# Substitutions at a nanobody interface with a putative synthase

The target is a putative 2-succinyl-6-hydroxy-2,4-cyclohexadiene-1-carboxylate synthase from the Bacteroidota/Chlorobiota group: MLNYTTTGCTEKPVVCFLHGFMGDSSDWDEITDALSDDAHCIRVDLPGHGQSTGLPSYVYSMEGATQSLADVLDDAGIQDCHLVGYSMGGRVALYFAMNHPERVRSLVLESASPGLTSSADRDARLAVDKERSARIQNDLSGFLKEWYRMPLFKSLARYDLVESMITKRAKNDPDDLARALIGMSVGGQPSLWERLKEMDIPTLACTGALDDKYVKTTRYMAVGSRRMETVIVPDAGHNVHAERPQAFLSHLVYFLSRN

The starting binder is a 120-residue nanobody (VHH): QVQLVESGGGLVQAGGSLRLSCAASGFFFEGRKMAWYRQAPGKQRELVAAIDLLGSTNYADFVKGRFTISRGNAKNTVYLQMNSLSVEDTAVYYCATIGFFPDSPIPYYWGQGTQVTVSS

Structure prediction before any mutation:
């Protein structure tokens, strides 16, 4: 069973939060504190993260993570929820929504992608993620310093978030992180691009304006979708809820208030 | 700790005007729907006006264009401008927060209220 934390009031609508790679359920503390009067918030440690470690091998996959999320909702007595996912957690949220649409009232995707359409691109990405997993197992601390210097995370420095991110992420188990990176690699999942047109779930795609790659991805997703709206947040990079939490909250609340 | 503090009530002659203010603290004000309710002696508390985070407003039918709700997010304050007051408007007026989900219209927090008395 994946570890999860609940806050808020059990009689209120449920909002479920999924963190990104190397994160954990506490990444949503500021967001869920702000929602505590309006929502029953559930925050999940995804496979290989936080306290969701030492799990059976089949759990470390998109399919296994999706089934494990369904099991969490069942254990918590929840029939359906609003589902919020960041980056890797956004891929899990999207995969879950497509396979368990009756469990999802609305979907929020922060800086997330439906995957890679080309098998060559998937193979190349899996090779990169295998190399990264080896580096994580060898030296997690060194990997984290290199990871947060990537262009994708450049804006974290603007908000003085780099050192706190490194410190927090270093508490993860390197072997479990490596298993999650390989097993849940975007290179190891099917493309969900073709399935977007079939999804009939109100969806918000939220992306930081400084994240050029995901701005483009978000726009393409909206073209292919029936019920997706998009928000581009000024002065934010890849991790919008960490860099601009007030802006993320405002857009989240507005979306939830209509669904 | 959530606090809602109303002010601006008092005694006014029929046909007159009052402006109520509600100072809010202890929560994410910009993301909350805010409302004014009133309760006359012997009656149930009733919605007067509501305003959402984008400034969209909703008014009870009895308002008939006489009242205007507004919000000042910079000051965490909600206002109710009341014009053309009549004796029927005499009540304690309460500021409240409303849930933002579509199926949660019930206020979560209430102020202590401010008395409005309209004399003929």
């Amino acid at each position: 069973m994946l570890n999860y934390t609940t806050t808020g009031c059990t009689e209120k609508p449920v909002v479920c939060f999924l963190h990104g790679f190397m994160g954990d359920s506490s990444d949503w503390d500021e967001i869920t504190d702000a929602l505590s009067d309006d929502a029953h918030c559930i925050r999940v440690d995804l496979p290989g993260h936080g306290q969701s470690t030492g799990l059976p091998s089949y759990v470390y996959s998109m399919e296994g993570a999706t089934q494990s999320l369904a099991d969490v909702l069942d254990d918590a007595g929840i029939q359906d929820c609003h589902l919020v996912g960041y980056s890797m957690g956004g891929r899990v949220a999207l995969y879950f929504a497509m396979n368990h649409p009756e469990r999802v009232r609305s979907l929020v995707l922060e800086s997330a992608s439906p995957g890679l359409t080309s098998s060559a691109d998937r193979d190349a990405r899996l090779a990169v993620d295998k190399e990264r997993s080896a580096r994580i197992q060898n030296d997690l601390s060194g990997f984290l310093k290199e990871w947060y210097r990537m262009p994708l995370f450049k804006s974290l420095a603007r908000y003085d978030l780099v050192e706190s991110m490194i410190t927090k992420r270093a508490k993860n188990d390197p072997d479990d992180l490596a298993r999650a990176l390989i097993g849940m690699s975007v290179g190891g999942q099917p493309s969900l691009w073709e399935r977007l047109k079939e999804m009939d779930i109100p969806t918000l795609a939220c992306t930081g304006a400084l994240d050029d790659k995901y701005v483009k991805t978000t726009r393409y997703m909206a073209v292919g979708s029936r019920r997706m709206e998009t928000v581009i947040v000024p002065d934010a990079g890849h991790n919008v809820h960490a860099e601009r939490p007030q802006a993320f909250l405002s857009h989240l609340v507005y979306f939830l208030s209509r669904n | 700790q959530v606090q809602l503090v109303e002010s601006g009530g008092g005694l006014v002659q029929a046909g007159g005007s009052l402006r109520l203010s509600c100072a809010a603290s202890g929560f994410f004000f910009e993301g909350r729907k805010m409302a004014w309710y009133r309760q006359a002696p012997g009656k149930q508390r009733e919605l007067v006006a509501a305003i959402d985070l984008l400034g969209s407003t909703n008014y009870a039918d009895f308002v008939k264009g006489r009242f205007t709700i507004s919000r000042g997010n910079a000051k965490n304050t909600v206002y109710l401008q009341m014009n053309s007051l009549s004796v029927e408007d005499t009540a304690v007026y309460y500021c409240a927060t409303i849930g933002f989900f579509p199926d949660s219209p019930i206020p979560y927090y209430w102020g202590q209220g401010t008395q409005v008395t309209v004399s003929s």

The site combines two helical stretches of the target, around Leu35–Asp38 and Gln246–Arg258, with neighbouring residues including Lys12, Pro13 and His82. It offers hydrophobic surface (Leu35, Leu249, Val253, Leu256) beside an acidic pair (Asp37, Asp38). Numbering is sequential along each chain and follows no antibody scheme. All structures and outcomes are computed predictions, untested by experiment.

## 1. Candidate F28D

For the binder in complex with the target, F28D is predicted to reduce affinity. In the starting design, Phe28 of CDR1 rests against target Gln246 and Leu249. The variant cannot be placed reliably, but a short, charged aspartate is probably a poor replacement for a ring covering leucine.

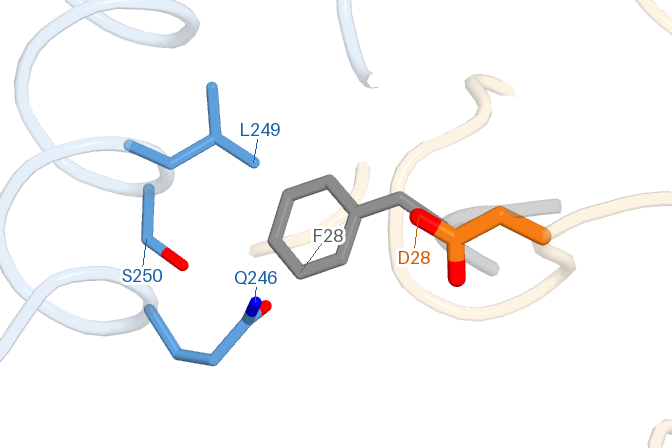
F28D with target Gln246, Leu249 and Ser250, showing the old side chain in gray, the new one in orange and target residues in blue. In every panel, a dashed line is a polar contact in that particular model; the text follows the consensus of the predictions, so the two can differ.

## 2. Candidate L53H

For the L53H variant, predicted affinity declines. Leu53 of CDR2 lies against target Val253 and Tyr254. The histidine's contacts are uncertain, though its polar ring plausibly suits this hydrophobic patch less well.

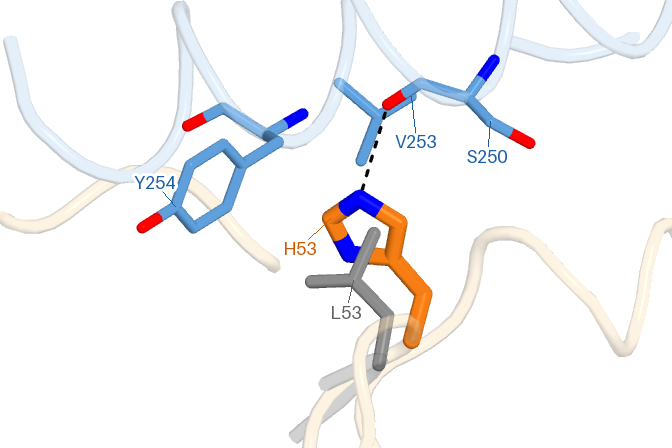
L53H beside target Ser250, Val253 and Tyr254.

## 3. Candidate F100K

F100K is computed to destabilize the complex. Phe100 of CDR3 sits among target Leu35, Asp38, Val253, Leu256 and Ser257, and its backbone hydrogen-bonds to Asp38. No dependable pose emerges for the variant. Any attraction between lysine and Asp38 apparently fails to repay the loss of the ring.

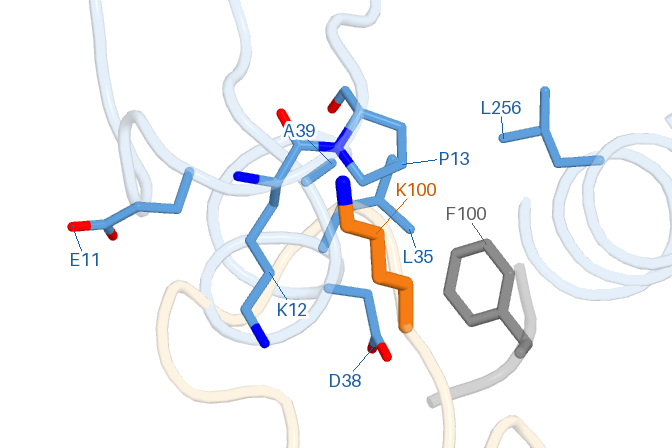
F100K laid onto the earlier design's pose, with target residues including Lys12, Leu35, Asp38 and Leu256.

## 4. Candidate F100Y

F100Y is modelled as an affinity-reducing substitution. Tyrosine retains the ring with which binder Phe100 bridges the two helical stretches, but adds a hydroxyl. That group may be hard to accommodate near target Leu35 and Leu256, although the variant's geometry is unresolved.

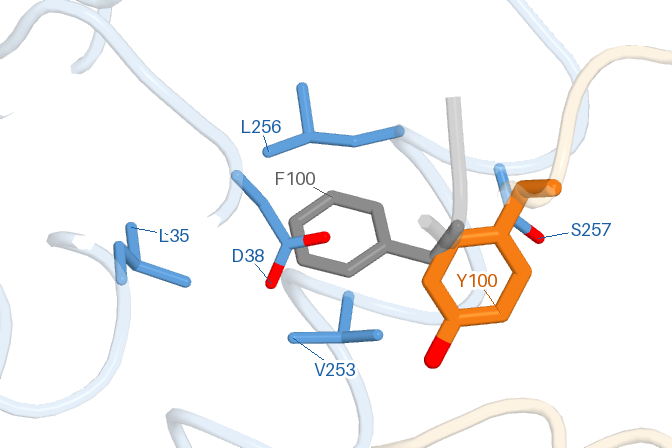
F100Y laid onto the earlier design's pose, with target Leu35, Asp38, Val253, Leu256 and Ser257.

## 5. Candidate L54R

With L54R, predicted affinity improves. Leu54 of CDR2 touches target Tyr254; arginine preserves that contact and adds a hydrogen bond to target His251. Its long stem probably stands in for leucine while its tip reaches a polar partner. This candidate becomes the best design so far.

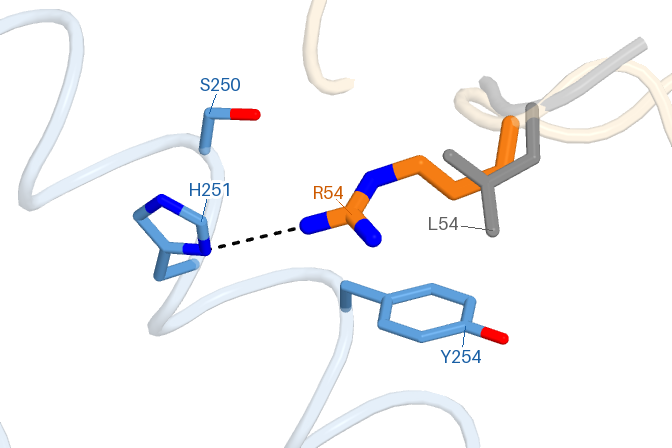
L54R with target Ser250, His251 and Tyr254.

## 6. Candidate F100W

F100W, made on the L54R background, is predicted to destabilize the complex severely. Binder Phe100 fits among target Leu35, Val253 and Leu256, whereas the tryptophan variant has no trustworthy placement. Together with the tyrosine result, this suggests a space with little room beyond a phenyl ring.

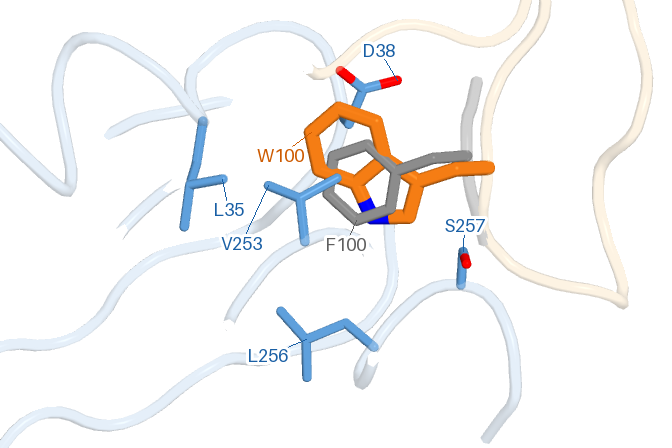
F100W among target Leu35, Asp38, Val253, Leu256 and Ser257.

## 7. Candidate F101Y

In the modelled complex, F101Y is an affinity-reducing change. Phe101 of CDR3 contacts target Pro13, Asp38, Ala39, His82 and Leu256. The new contacts cannot be assigned, but the hydroxyl may give up water without finding a hydrogen-bond partner.

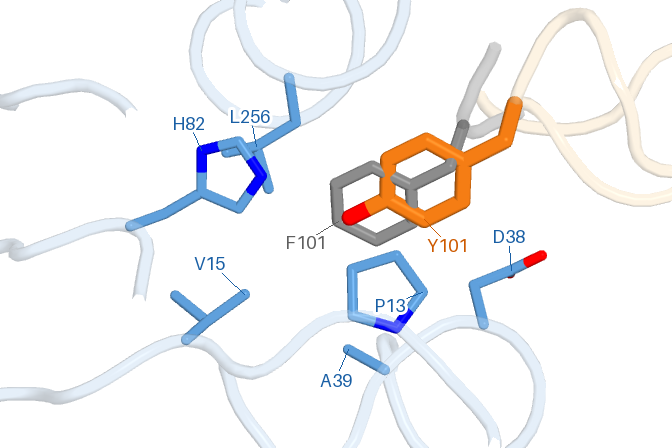
F101Y with target Pro13, Val15, Asp38, Ala39, His82 and Leu256.

## 8. Candidate Y108H

For Y108H, computed affinity holds roughly steady. Tyr108 of CDR3 lies against target Lys12, Asp37 and Asp38, hydrogen-bonding to Lys12 and Asp38. Histidine keeps only the packing against the aspartates, which suggests that this matters more than the hydrogen bonds. The best design so far retains tyrosine.

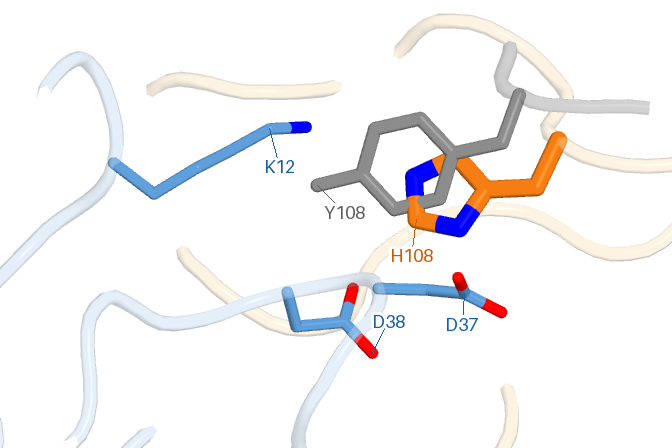
Y108H beside target Lys12, Asp37 and Asp38.

## 9. Candidate F100R

F100R is expected to destabilize the complex greatly. It removes the ring that meets target Leu35, Val253 and Leu256, and no reliable arrangement is found for arginine. As with lysine, the likely cost is a charge in mostly nonpolar surroundings, despite the nearby target Asp38.

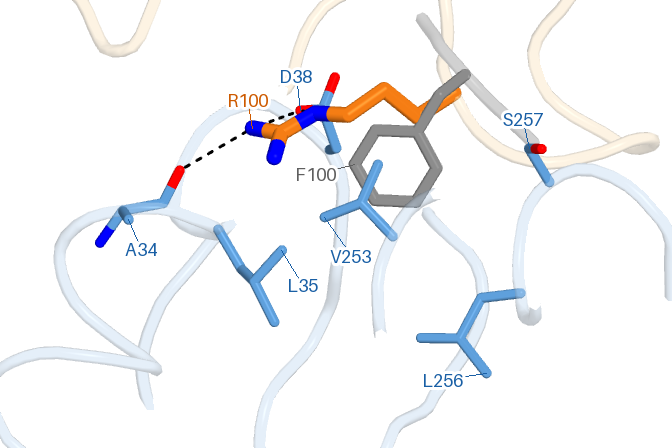
F100R with target Ala34, Leu35, Asp38, Val253, Leu256 and Ser257.

## 10. Candidate F101W

F101W is predicted to be an affinity-enhancing substitution. Tryptophan keeps the contacts with target Pro13, His82 and Leu256, and exchanges packing against Asp38 and Ala39 for contact with Val15 and a hydrogen bond to the Asp38 backbone. The indole's greater reach and NH donor probably explain the gain.

Elsewhere, binder Leu53 loses target Tyr254, binder Phe100 loses its backbone hydrogen bond, and binder Asp103 loses a salt bridge to target Arg105. F101W nevertheless joins L54R in the best design so far.

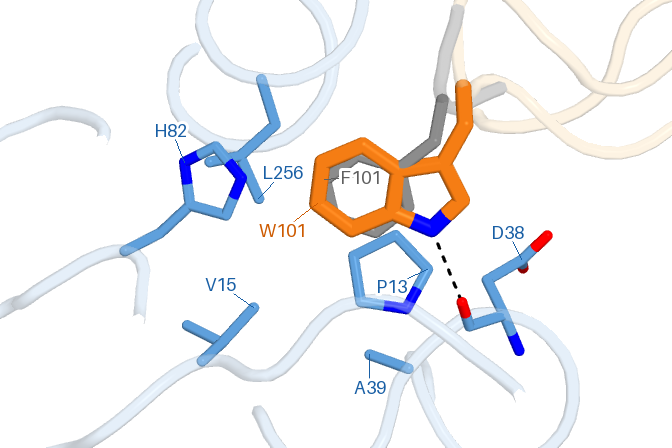
F101W among target Pro13, Val15, Asp38, Ala39, His82 and Leu256.

## 11. Candidate P105K

For the P105K variant, modelled affinity improves. Neither residue at this CDR3 position touches the target persistently, so direct contacts do not explain the result. Binder Pro102 gains contact with target Arg258, perhaps because the loop settles differently. P105K is carried forward with L54R and F101W.

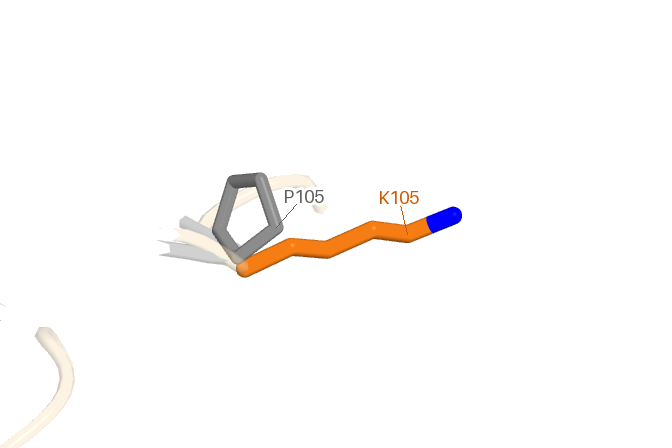
P105K, with no target residue close enough to be drawn.

## 12. Candidate G31P

G31P destabilizes the complex in the prediction. Gly31 of CDR1 only grazes target Val253, whereas proline packs against Leu249 and Val253. Binder Leu53 also gains target Ser250 and Tyr254, and binder Phe28 trades target Ser250 for target Glu30.

However, binder Arg32 loses its salt bridge to target Asp38, and binder Pro102 leaves target Arg258. The rigid proline may force a rearrangement that costs more than the added packing returns.

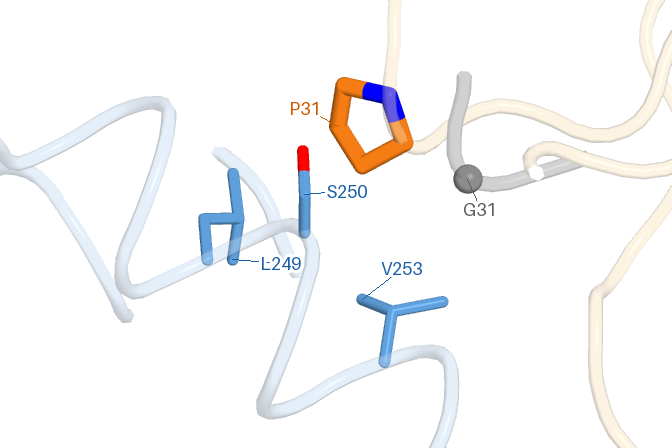
G31P beside target Leu249, Ser250 and Val253.

## 13. Candidate P102D

P102D is computed to be an affinity-reducing change. Pro102 of CDR3 lies along target Ser257, Arg258 and Asn259, while aspartate makes only a backbone-to-backbone hydrogen bond with Ser257. Binder Phe100 regains its backbone bond to target Asp38, but binder Trp101 loses target Val15. Proline probably supplies both packing and a useful loop shape.

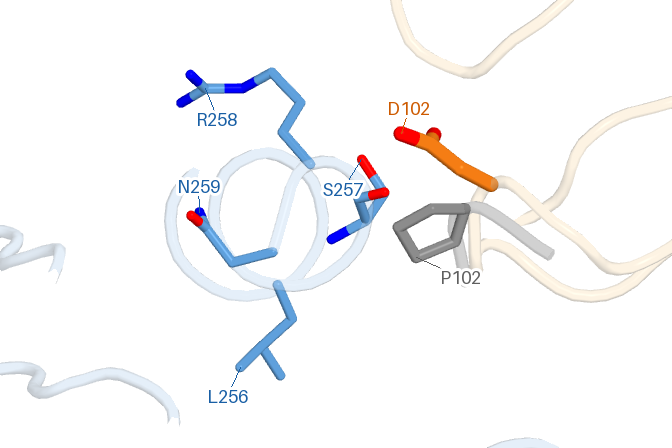
P102D with target Leu256, Ser257, Arg258 and Asn259.

## 14. Candidate Y108V

With Y108V, predicted affinity declines. In the best design so far, Tyr108 contacts target Lys12, Asp37 and Asp38 and hydrogen-bonds to Asp38; valine makes no lasting contact. Since histidine is tolerated on an earlier background, the position seems to need enough reach to meet the aspartates.

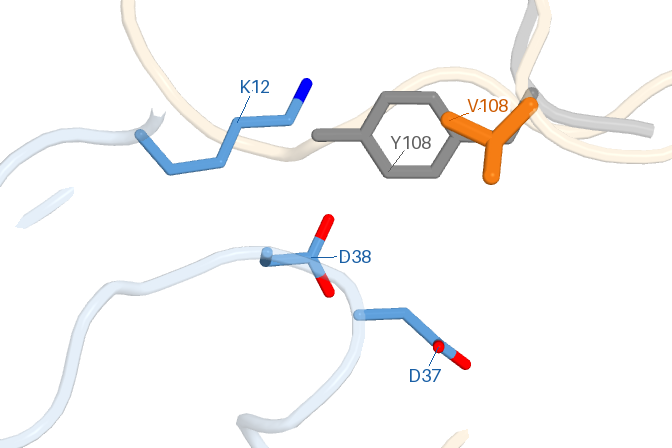
Y108V with target Lys12, Asp37 and Asp38.

## 15. Candidate F28V

F28V is predicted to destabilize the complex markedly. Binder Phe28 now covers target Leu249 and Ser250, while valine reaches only Leu249. Binder Leu53 regains target Tyr254, and binder Tyr108 loses target Lys12. These modest shifts do not fully explain so large a penalty, but both substitutions at position 28 suggest that a broad ring matters.

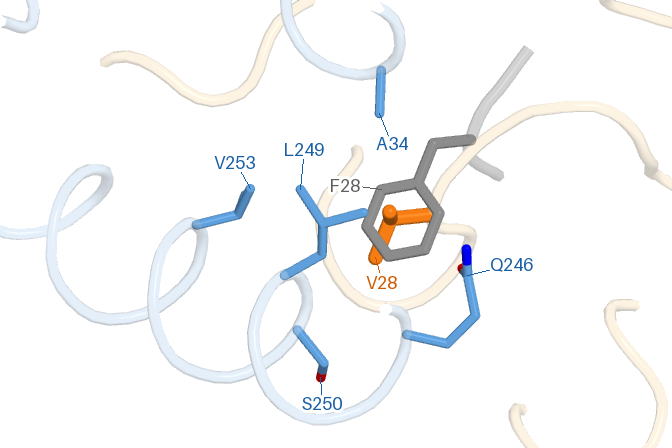
F28V with target Ala34, Gln246, Leu249, Ser250 and Val253.

## The best design and what the target favors

The best design overall carries L54R, F101W and P105K: QVQLVESGGGLVQAGGSLRLSCAASGFFFEGRKMAWYRQAPGKQRELVAAIDLRGSTNYADFVKGRFTISRGNAKNTVYLQMNSLSVEDTAVYYCATIGFWPDSKIPYYWGQGTQVTVSS

Its predicted binding is far better than that of the starting design, and its interface is modelled with moderate confidence.

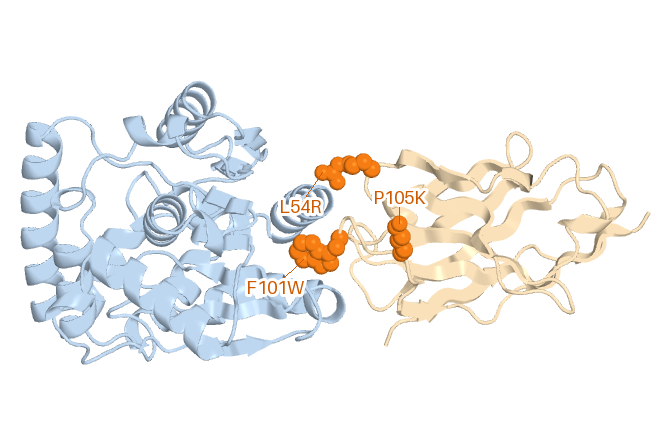
The whole final complex, with the target pale blue, the binder pale orange and side chains that differ from the start as orange spheres.

The predictions favor an aromatic core in the binder's CDR3. Position 100 prefers phenylalanine against target Leu35, Val253 and Leu256, while position 101 prefers tryptophan, which reaches target Val15 and the Asp38 backbone. Binder Pro102 and a ring at 108, tyrosine or histidine, support this core. Lysine is favored over proline at 105, apparently indirectly.

In the other binder loops, the models favor a large hydrophobic ring at 28, glycine over proline at 31, nonpolar leucine at 53 and arginine at 54. In the final model, Arg54 keeps its contact with target Tyr254 but not its hydrogen bond to His251. Binder Arg32 forms salt bridges with target Asp37 and Asp38, and binder Tyr109 hydrogen-bonds to Asp37, although neither binder position is varied.

The predictions disfavor positive charge or larger rings at 100, tyrosine at 101, histidine at 53, aspartate at 102, and short side chains at 28 or 108.